Substitutions in a minibinder designed against a bacterial DUF1330 protein

The target is a bacterial DUF1330 domain-containing protein. Its binding site combines a helical surface with adjoining strands and mixes nonpolar side chains with several basic ones.

Target sequence: MAEDNERGYIYVEIEVTDPDNYRAHYMSRSTPAVQKYGGRFLVRGGEYTAASGDPGSNRIVILEFDSYDQALAFYQSPEYQEAMTHRNKYSVCHRYTIHRGSA

Starting binder, 92 residues: HPGLSRRERQQRAAELQREIERLLEQLEQLAEAAQQERKKGRSSRELDDAIERTLFRLSAAMTELGELAGPEIADRYYERAGKALKIAWPNQ

Every structure and binding outcome described here is a computational prediction rather than a measurement. Target residues are marked as such, and all others belong to the binder.

Initially, binder helix 2 lies against target Thr31, Pro32 and Lys36 and forms a salt bridge to target Arg44. Helix 3 covers the stretch from target Asp20 to Arg29, and the C-terminal loop reaches target Arg44 and Arg59. Each variant is made from and compared with the parent sequence, the best design at that point.

1. With Tyr78Met in helix 3, the binder is predicted to fall far short of the parent sequence. Tyrosine rests against target His25, Ser28 and Arg29, whereas methionine misses the serine. A side chain with a hydrogen-bonding tip may suit this polar patch better.

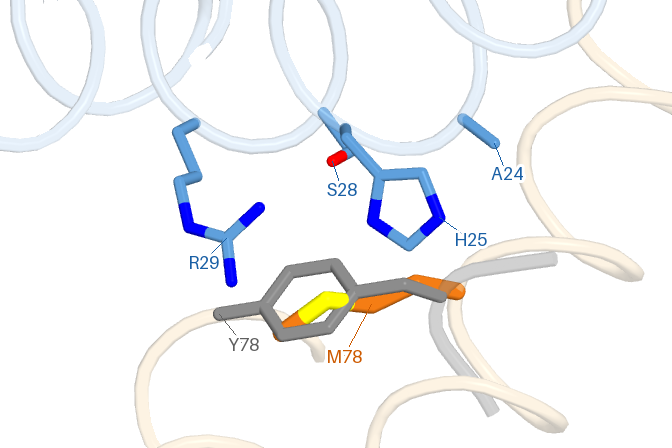
Tyr78Met beside target Ala24, His25, Ser28 and Arg29, with the old side chain in gray, the new one in orange and target residues in blue. In every panel, a dashed line is a polar contact in that particular model; the text counts only contacts that most of the models share.

2. Relative to the parent sequence, Leu55Met with Lys86Arg makes a poorer predicted binder. In helix 2, Met55 keeps the contact with target Thr31 and adds target Pro32. In helix 3, Arg86 stays against target Arg23 but lacks lysine's salt bridge to target Asp20. That loss may matter, although neither substitution is tested alone.

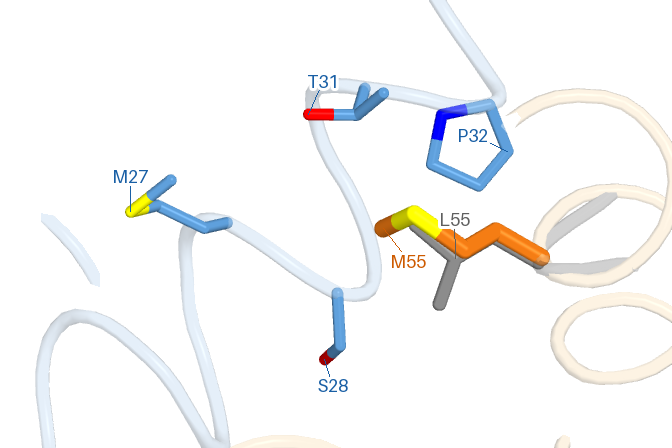
Leu55Met with target Met27, Ser28, Thr31 and Pro32.

3. The Phe56Ile variant is expected to bind more weakly than the parent sequence. This helix 2 position retains target Pro32 but exchanges target Lys36 for Gln35. Leu85 gains target Arg23 and Ser28, while Tyr78 leaves that serine and Glu52 loses its salt bridge to target Arg44. A flat ring may seat the helix better than a branched side chain.

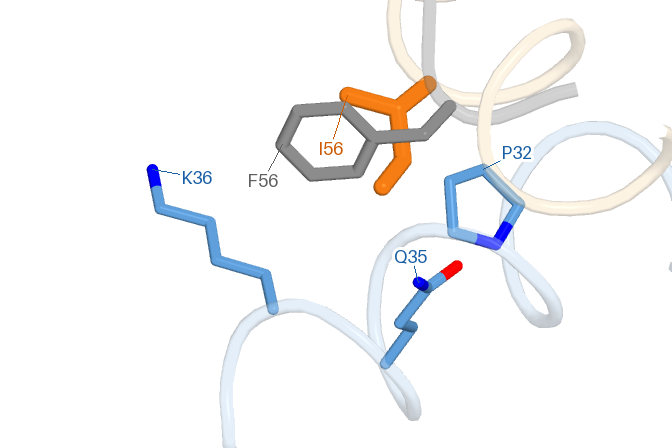
Phe56Ile with target Pro32, Gln35 and Lys36.

4. For the Glu52Asp variant, predicted binding deteriorates. The shorter acid in helix 2 preserves the salt bridge to target Arg44, touches target Thr31 and makes a backbone hydrogen bond to target Gln35. However, Gln92 loses its hold on target Arg44, suggesting that the shorter bridge disturbs the arrangement around this arginine.

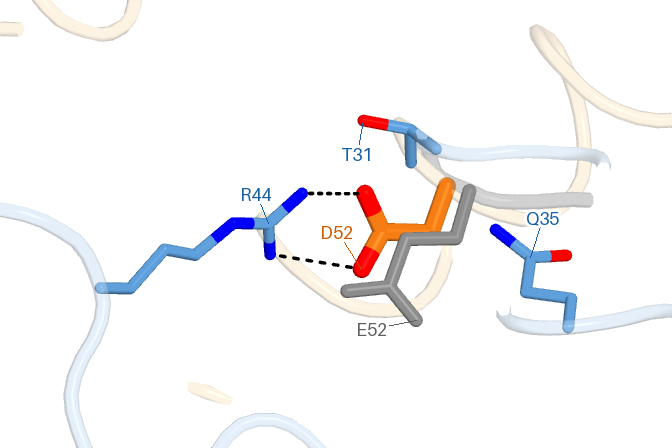
Glu52Asp with target Thr31, Gln35 and Arg44.

5. For Glu52Asp with Leu85Arg, the computed outcome is strongly negative for binding. Asp52 has no stable target partner. Position 85 in helix 3 leaves target Met27 for Arg23 and hydrogen-bonds to target Thr31, but brings positive charge near target Arg44. Leu55, Phe56 and Trp89 lose target Thr31, Lys36 and Arg44, respectively. Since Glu52Asp alone costs less, Arg85 probably adds harm, perhaps through repulsion.

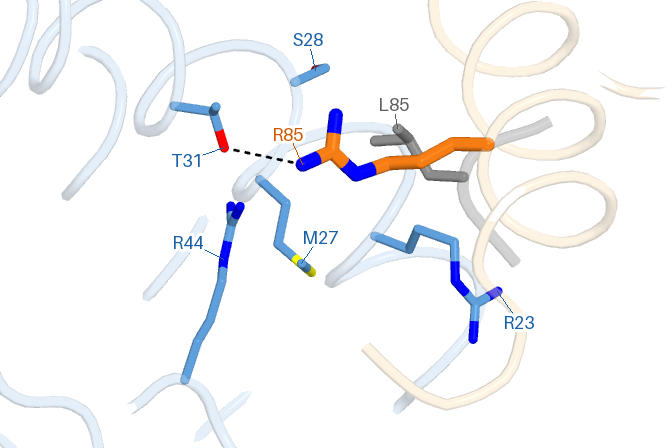
Leu85Arg with target Arg23, Met27, Ser28, Thr31 and Arg44.

6. With Ser59Asn in helix 2, the binder is predicted to outbind the parent sequence. Serine meets only target Pro32, while asparagine also reaches target Arg29. Its modestly longer side chain may fill the space while remaining polar beside a charged neighbor. This variant becomes the parent sequence.

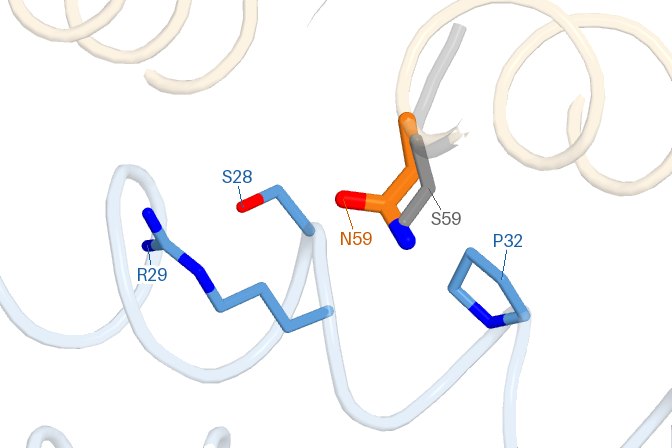
Ser59Asn with target Ser28, Arg29 and Pro32.

7. Relative to the new parent sequence, Glu79Asp with Gln92Glu gives a poorer modelled binder. Glu79 in helix 3 only grazes target Ala24 and His25, whereas Asp79 hydrogen-bonds to the histidine. At the C-terminus, Glu92 stays against target Arg44 and replaces a hydrogen bond with a salt bridge. These apparently favorable contacts do not explain the decline.

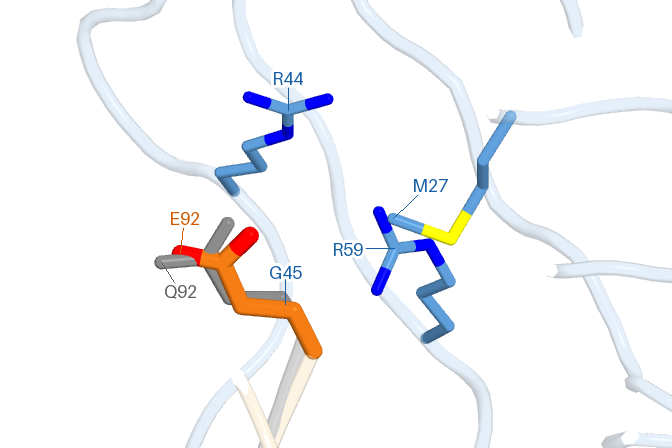
Gln92Glu with target Met27, Arg44, Gly45 and Arg59.

8. The Gln92Gly variant and the parent sequence are expected to bind about equally. The side-chain contacts with target Arg44 disappear, but Gly92 and Asn91 form backbone hydrogen bonds to target Arg59, and Glu52 gains target Thr31. These gains may offset the loss. The substitution is not retained.

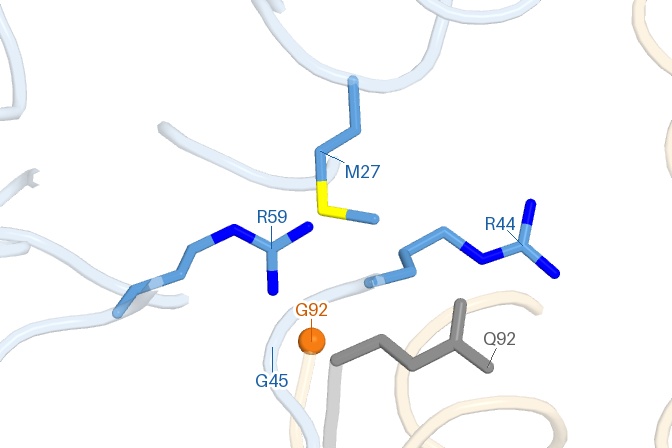
Gln92Gly with target Met27, Arg44, Gly45 and Arg59.

9. For the variant combining Glu79Pro and Gln92His, predicted binding declines. His92 still lies against target Arg44, now hydrogen-bonding to its backbone, and Pro79 only skims target Ala24. Tyr78 gains that alanine, but Asp75 loses target His25 and Asn91 loses its backbone hydrogen bond with target Gly46. Proline may distort helix 3, although its effect is not isolated.

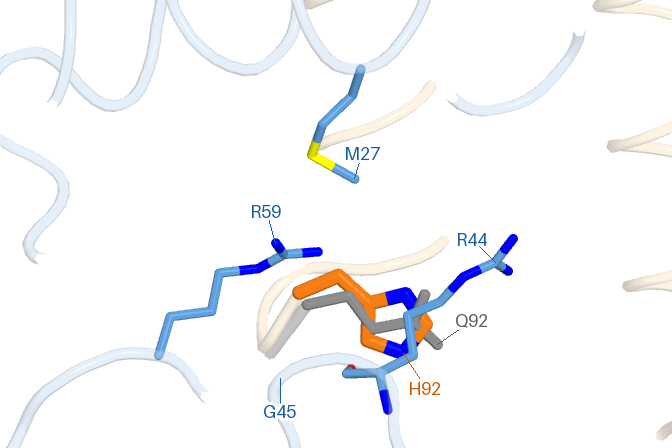
Gln92His with target Met27, Arg44, Gly45 and Arg59.

10. For Arg53His with Phe56Arg, both in helix 2, the computed outcome is negative for binding. Position 53 remains in marginal contact with target Gln35. Phe56 in the parent sequence covers target Pro32, Gln35 and Lys36, but Arg56 keeps only the proline, and the Glu52 salt bridge breaks. Losing the ring and adding positive charge near a lysine are plausible contributors.

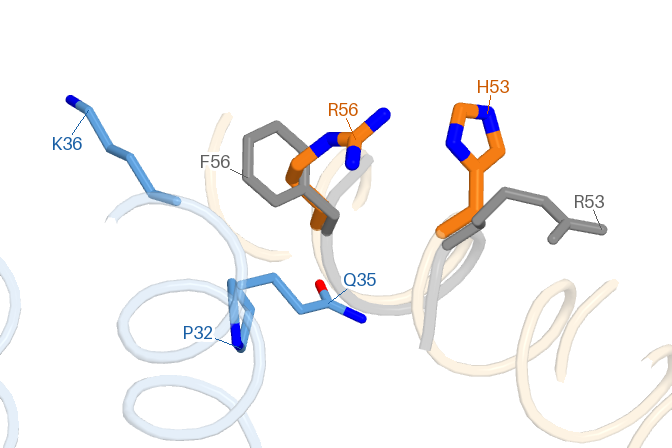
Phe56Arg and Arg53His with target Pro32, Gln35 and Lys36.

11. With Gly82Glu and Gln92Leu, the binder is predicted to underperform the parent sequence by a wide margin. Leu92 moves from target Arg44 to target Val16, Pro19, Tyr22, Arg23, Met27 and Arg59. In helix 3, where glycine hardly meets the target, Glu82 contacts target Ala24 and pairs with target Arg23, but presses against the like-charged target Asp20. Despite gains elsewhere, Asn59, Asp75 and Tyr78 lose target Arg29, His25 and Ser28, respectively. Crowding and repulsion at position 82 could be responsible, but the two effects cannot be separated.

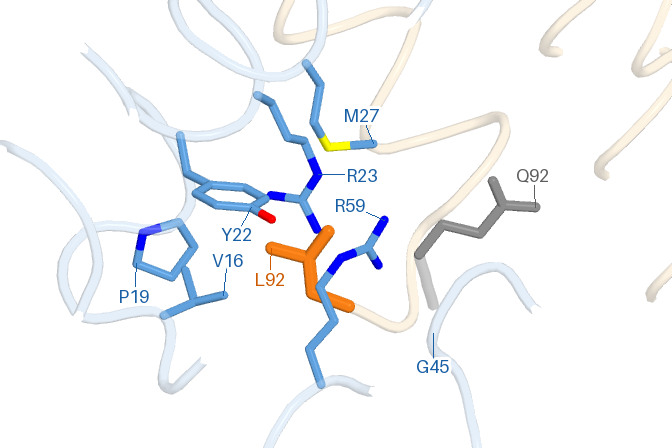
Gln92Leu with target Val16, Pro19, Tyr22, Arg23, Met27 and Arg59.

12. Relative to the parent sequence, Phe56Gln with Asp75Val makes a much poorer predicted binder. Gln56 keeps target Pro32 and Gln35 but loses target Lys36, and Val75 in helix 3 scarcely reaches target His25. The Glu52 salt bridge also disappears, as do the links from Asn59 to target Arg29 and from Asn91 to target Gly46. Together, the substitutions appear to loosen the interface broadly.

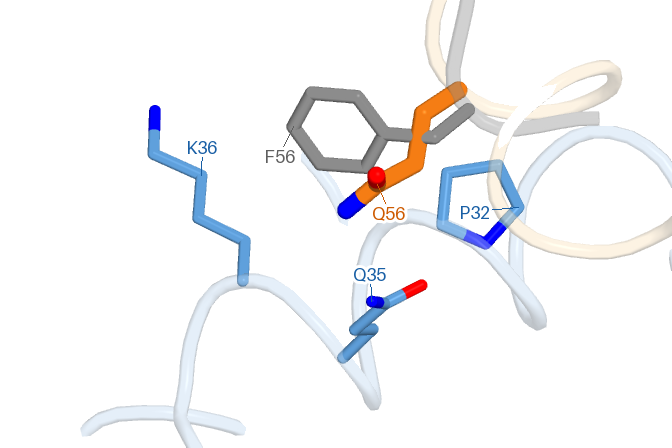
Phe56Gln with target Pro32, Gln35 and Lys36.

13. The Leu55Thr variant is expected to bind far more weakly than the parent sequence. Leucine sits against target Ser28, Thr31 and Pro32. The variant cannot be placed reliably on the target, so its contacts are unknown. Threonine is shorter, more polar and less favorable in helices, and may remove a nonpolar anchor.

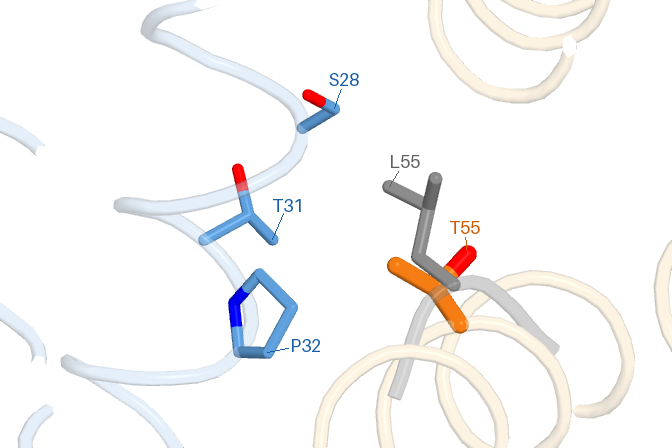
Leu55Thr with target Ser28, Thr31 and Pro32.

14. For the Asn59Ile variant, modelled binding deteriorates sharply. Isoleucine keeps target Arg29 and Pro32 and adds target Ser28, while Tyr78 and Leu85 also gain contacts. However, Glu52 loses its salt bridge, Phe56 loses target Gln35 and Asp75 loses target His25. Nonpolar bulk here may shift the helices unfavorably.

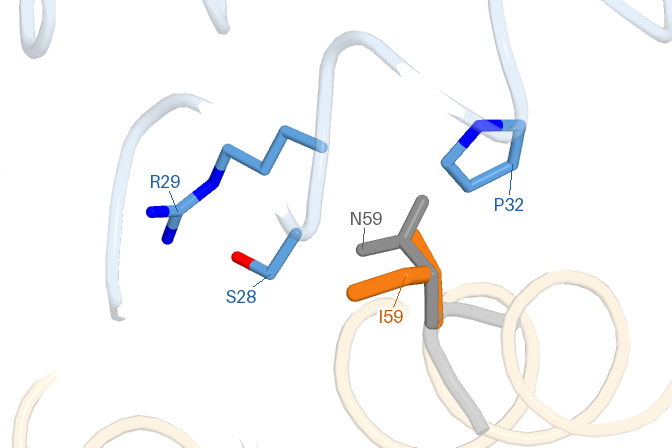
Asn59Ile with target Ser28, Arg29 and Pro32.

15. For Arg53Lys with Asn59Phe, the computed effect on binding is large and negative. Position 53 still only brushes target Gln35, and Phe59 meets target Arg29 and Pro32 just as asparagine does. The contacts offer no explanation, although the result agrees with a preference for a compact polar residue at position 59.

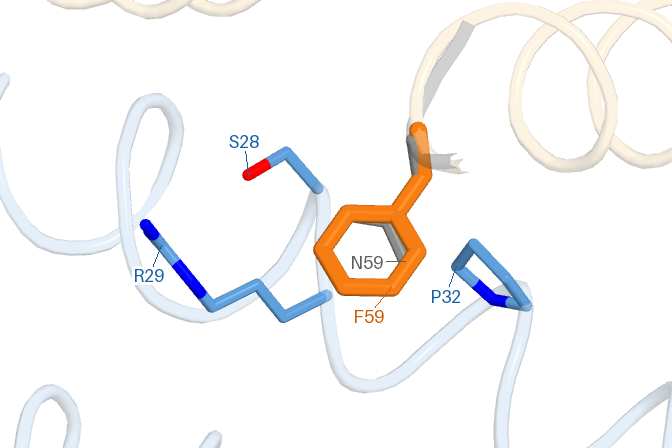
Asn59Phe with target Ser28, Arg29 and Pro32.

16. With Phe56Tyr and Glu79Asp, predicted binding closely tracks that of the parent sequence. Tyrosine preserves the contacts with target Pro32, Gln35 and Lys36, consistent with either aromatic ring fitting here. Asp79 again hydrogen-bonds to target His25, and its apparent tolerance hints that Gln92Glu is the liability in variant 7. Neither Phe56Tyr nor Glu79Asp is retained.

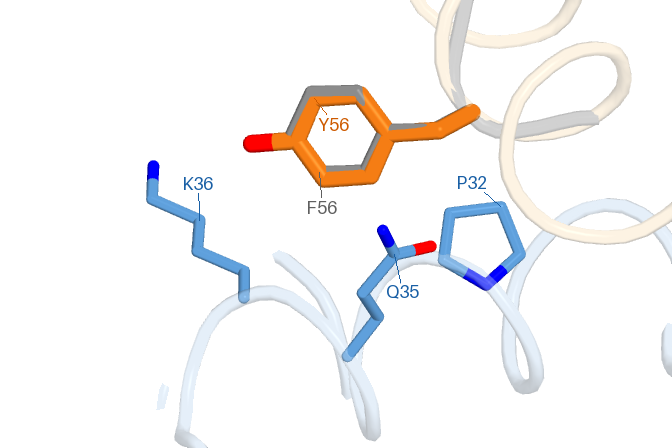
Phe56Tyr with target Pro32, Gln35 and Lys36.

17. Relative to the parent sequence, Tyr78Arg with Gln92Ile makes a better predicted binder. Where Tyr78 rests on target Ser28 and Arg29, Arg78 hydrogen-bonds to the serine and lies against target His25 and Arg29, despite the latter's like charge. Ile92 leaves target Arg44 for target Val16, Tyr22 and Arg23. Pro90 gains a backbone hydrogen bond to target Arg23, and Asn91 switches its backbone hydrogen bond from target Gly46 to target Arg59 while settling against the glycine. Both the new polar bonds and the nonpolar packing may help, and neither substitution can be credited alone. Both are retained.

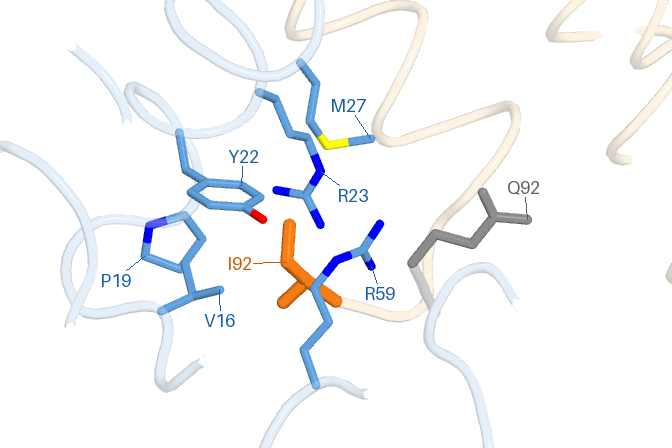
Gln92Ile, with the previous binder superimposed on the new pose, beside target Val16, Pro19, Tyr22, Arg23, Met27 and Arg59.

The best design overall is variant 17, carrying Ser59Asn, Tyr78Arg and Gln92Ile. It is predicted to bind far better than the starting binder, and its interface is modelled with confidence.

Final sequence: HPGLSRRERQQRAAELQREIERLLEQLEQLAEAAQQERKKGRSSRELDDAIERTLFRLNAAMTELGELAGPEIADRYRERAGKALKIAWPNI

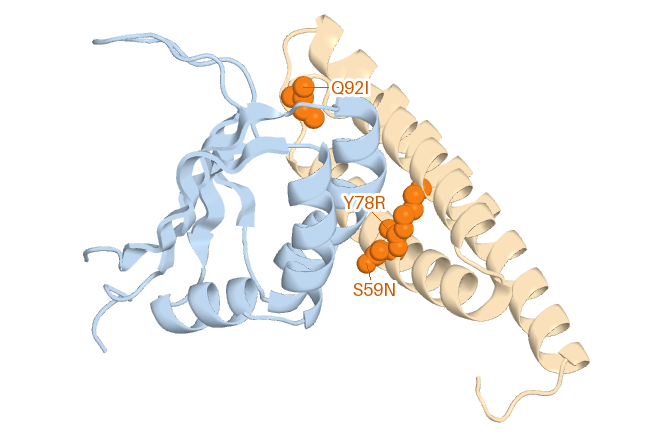
The final complex, with the target in pale blue, the binder in pale orange and side chains that differ from the start as orange spheres.

On helix 2, the predictions favor glutamate at position 52 to pair with target Arg44, leucine at 55 against target Thr31, and an aromatic ring at 56 across target Pro32, Gln35 and Lys36. A compact polar amide suits position 59 beside target Pro32, and Ser59Asn is the only predicted gain isolated to one substitution.

On helix 3, they favor a long hydrogen-bonding side chain at 78 that reaches target Ser28, with Asp75 kept against target His25. Arg78 does well in combination with nonpolar Ile92 near target Val16 and Tyr22. The rest of the terminal loop places Trp89 against target Met27, Thr31 and Arg44 and offers backbone hydrogen bonds to target Arg23 and Arg59.

The predictions disfavor a shorter acid at 52, threonine at 55, loss of the ring at 56, nonpolar bulk at 59 and methionine at 78. Paired substitutions also argue, less directly, against proline at 79, glutamate at 82 or 92, and arginine at 85. Added local contacts often accompany weaker predicted binding, so each substitution is best judged across the whole interface.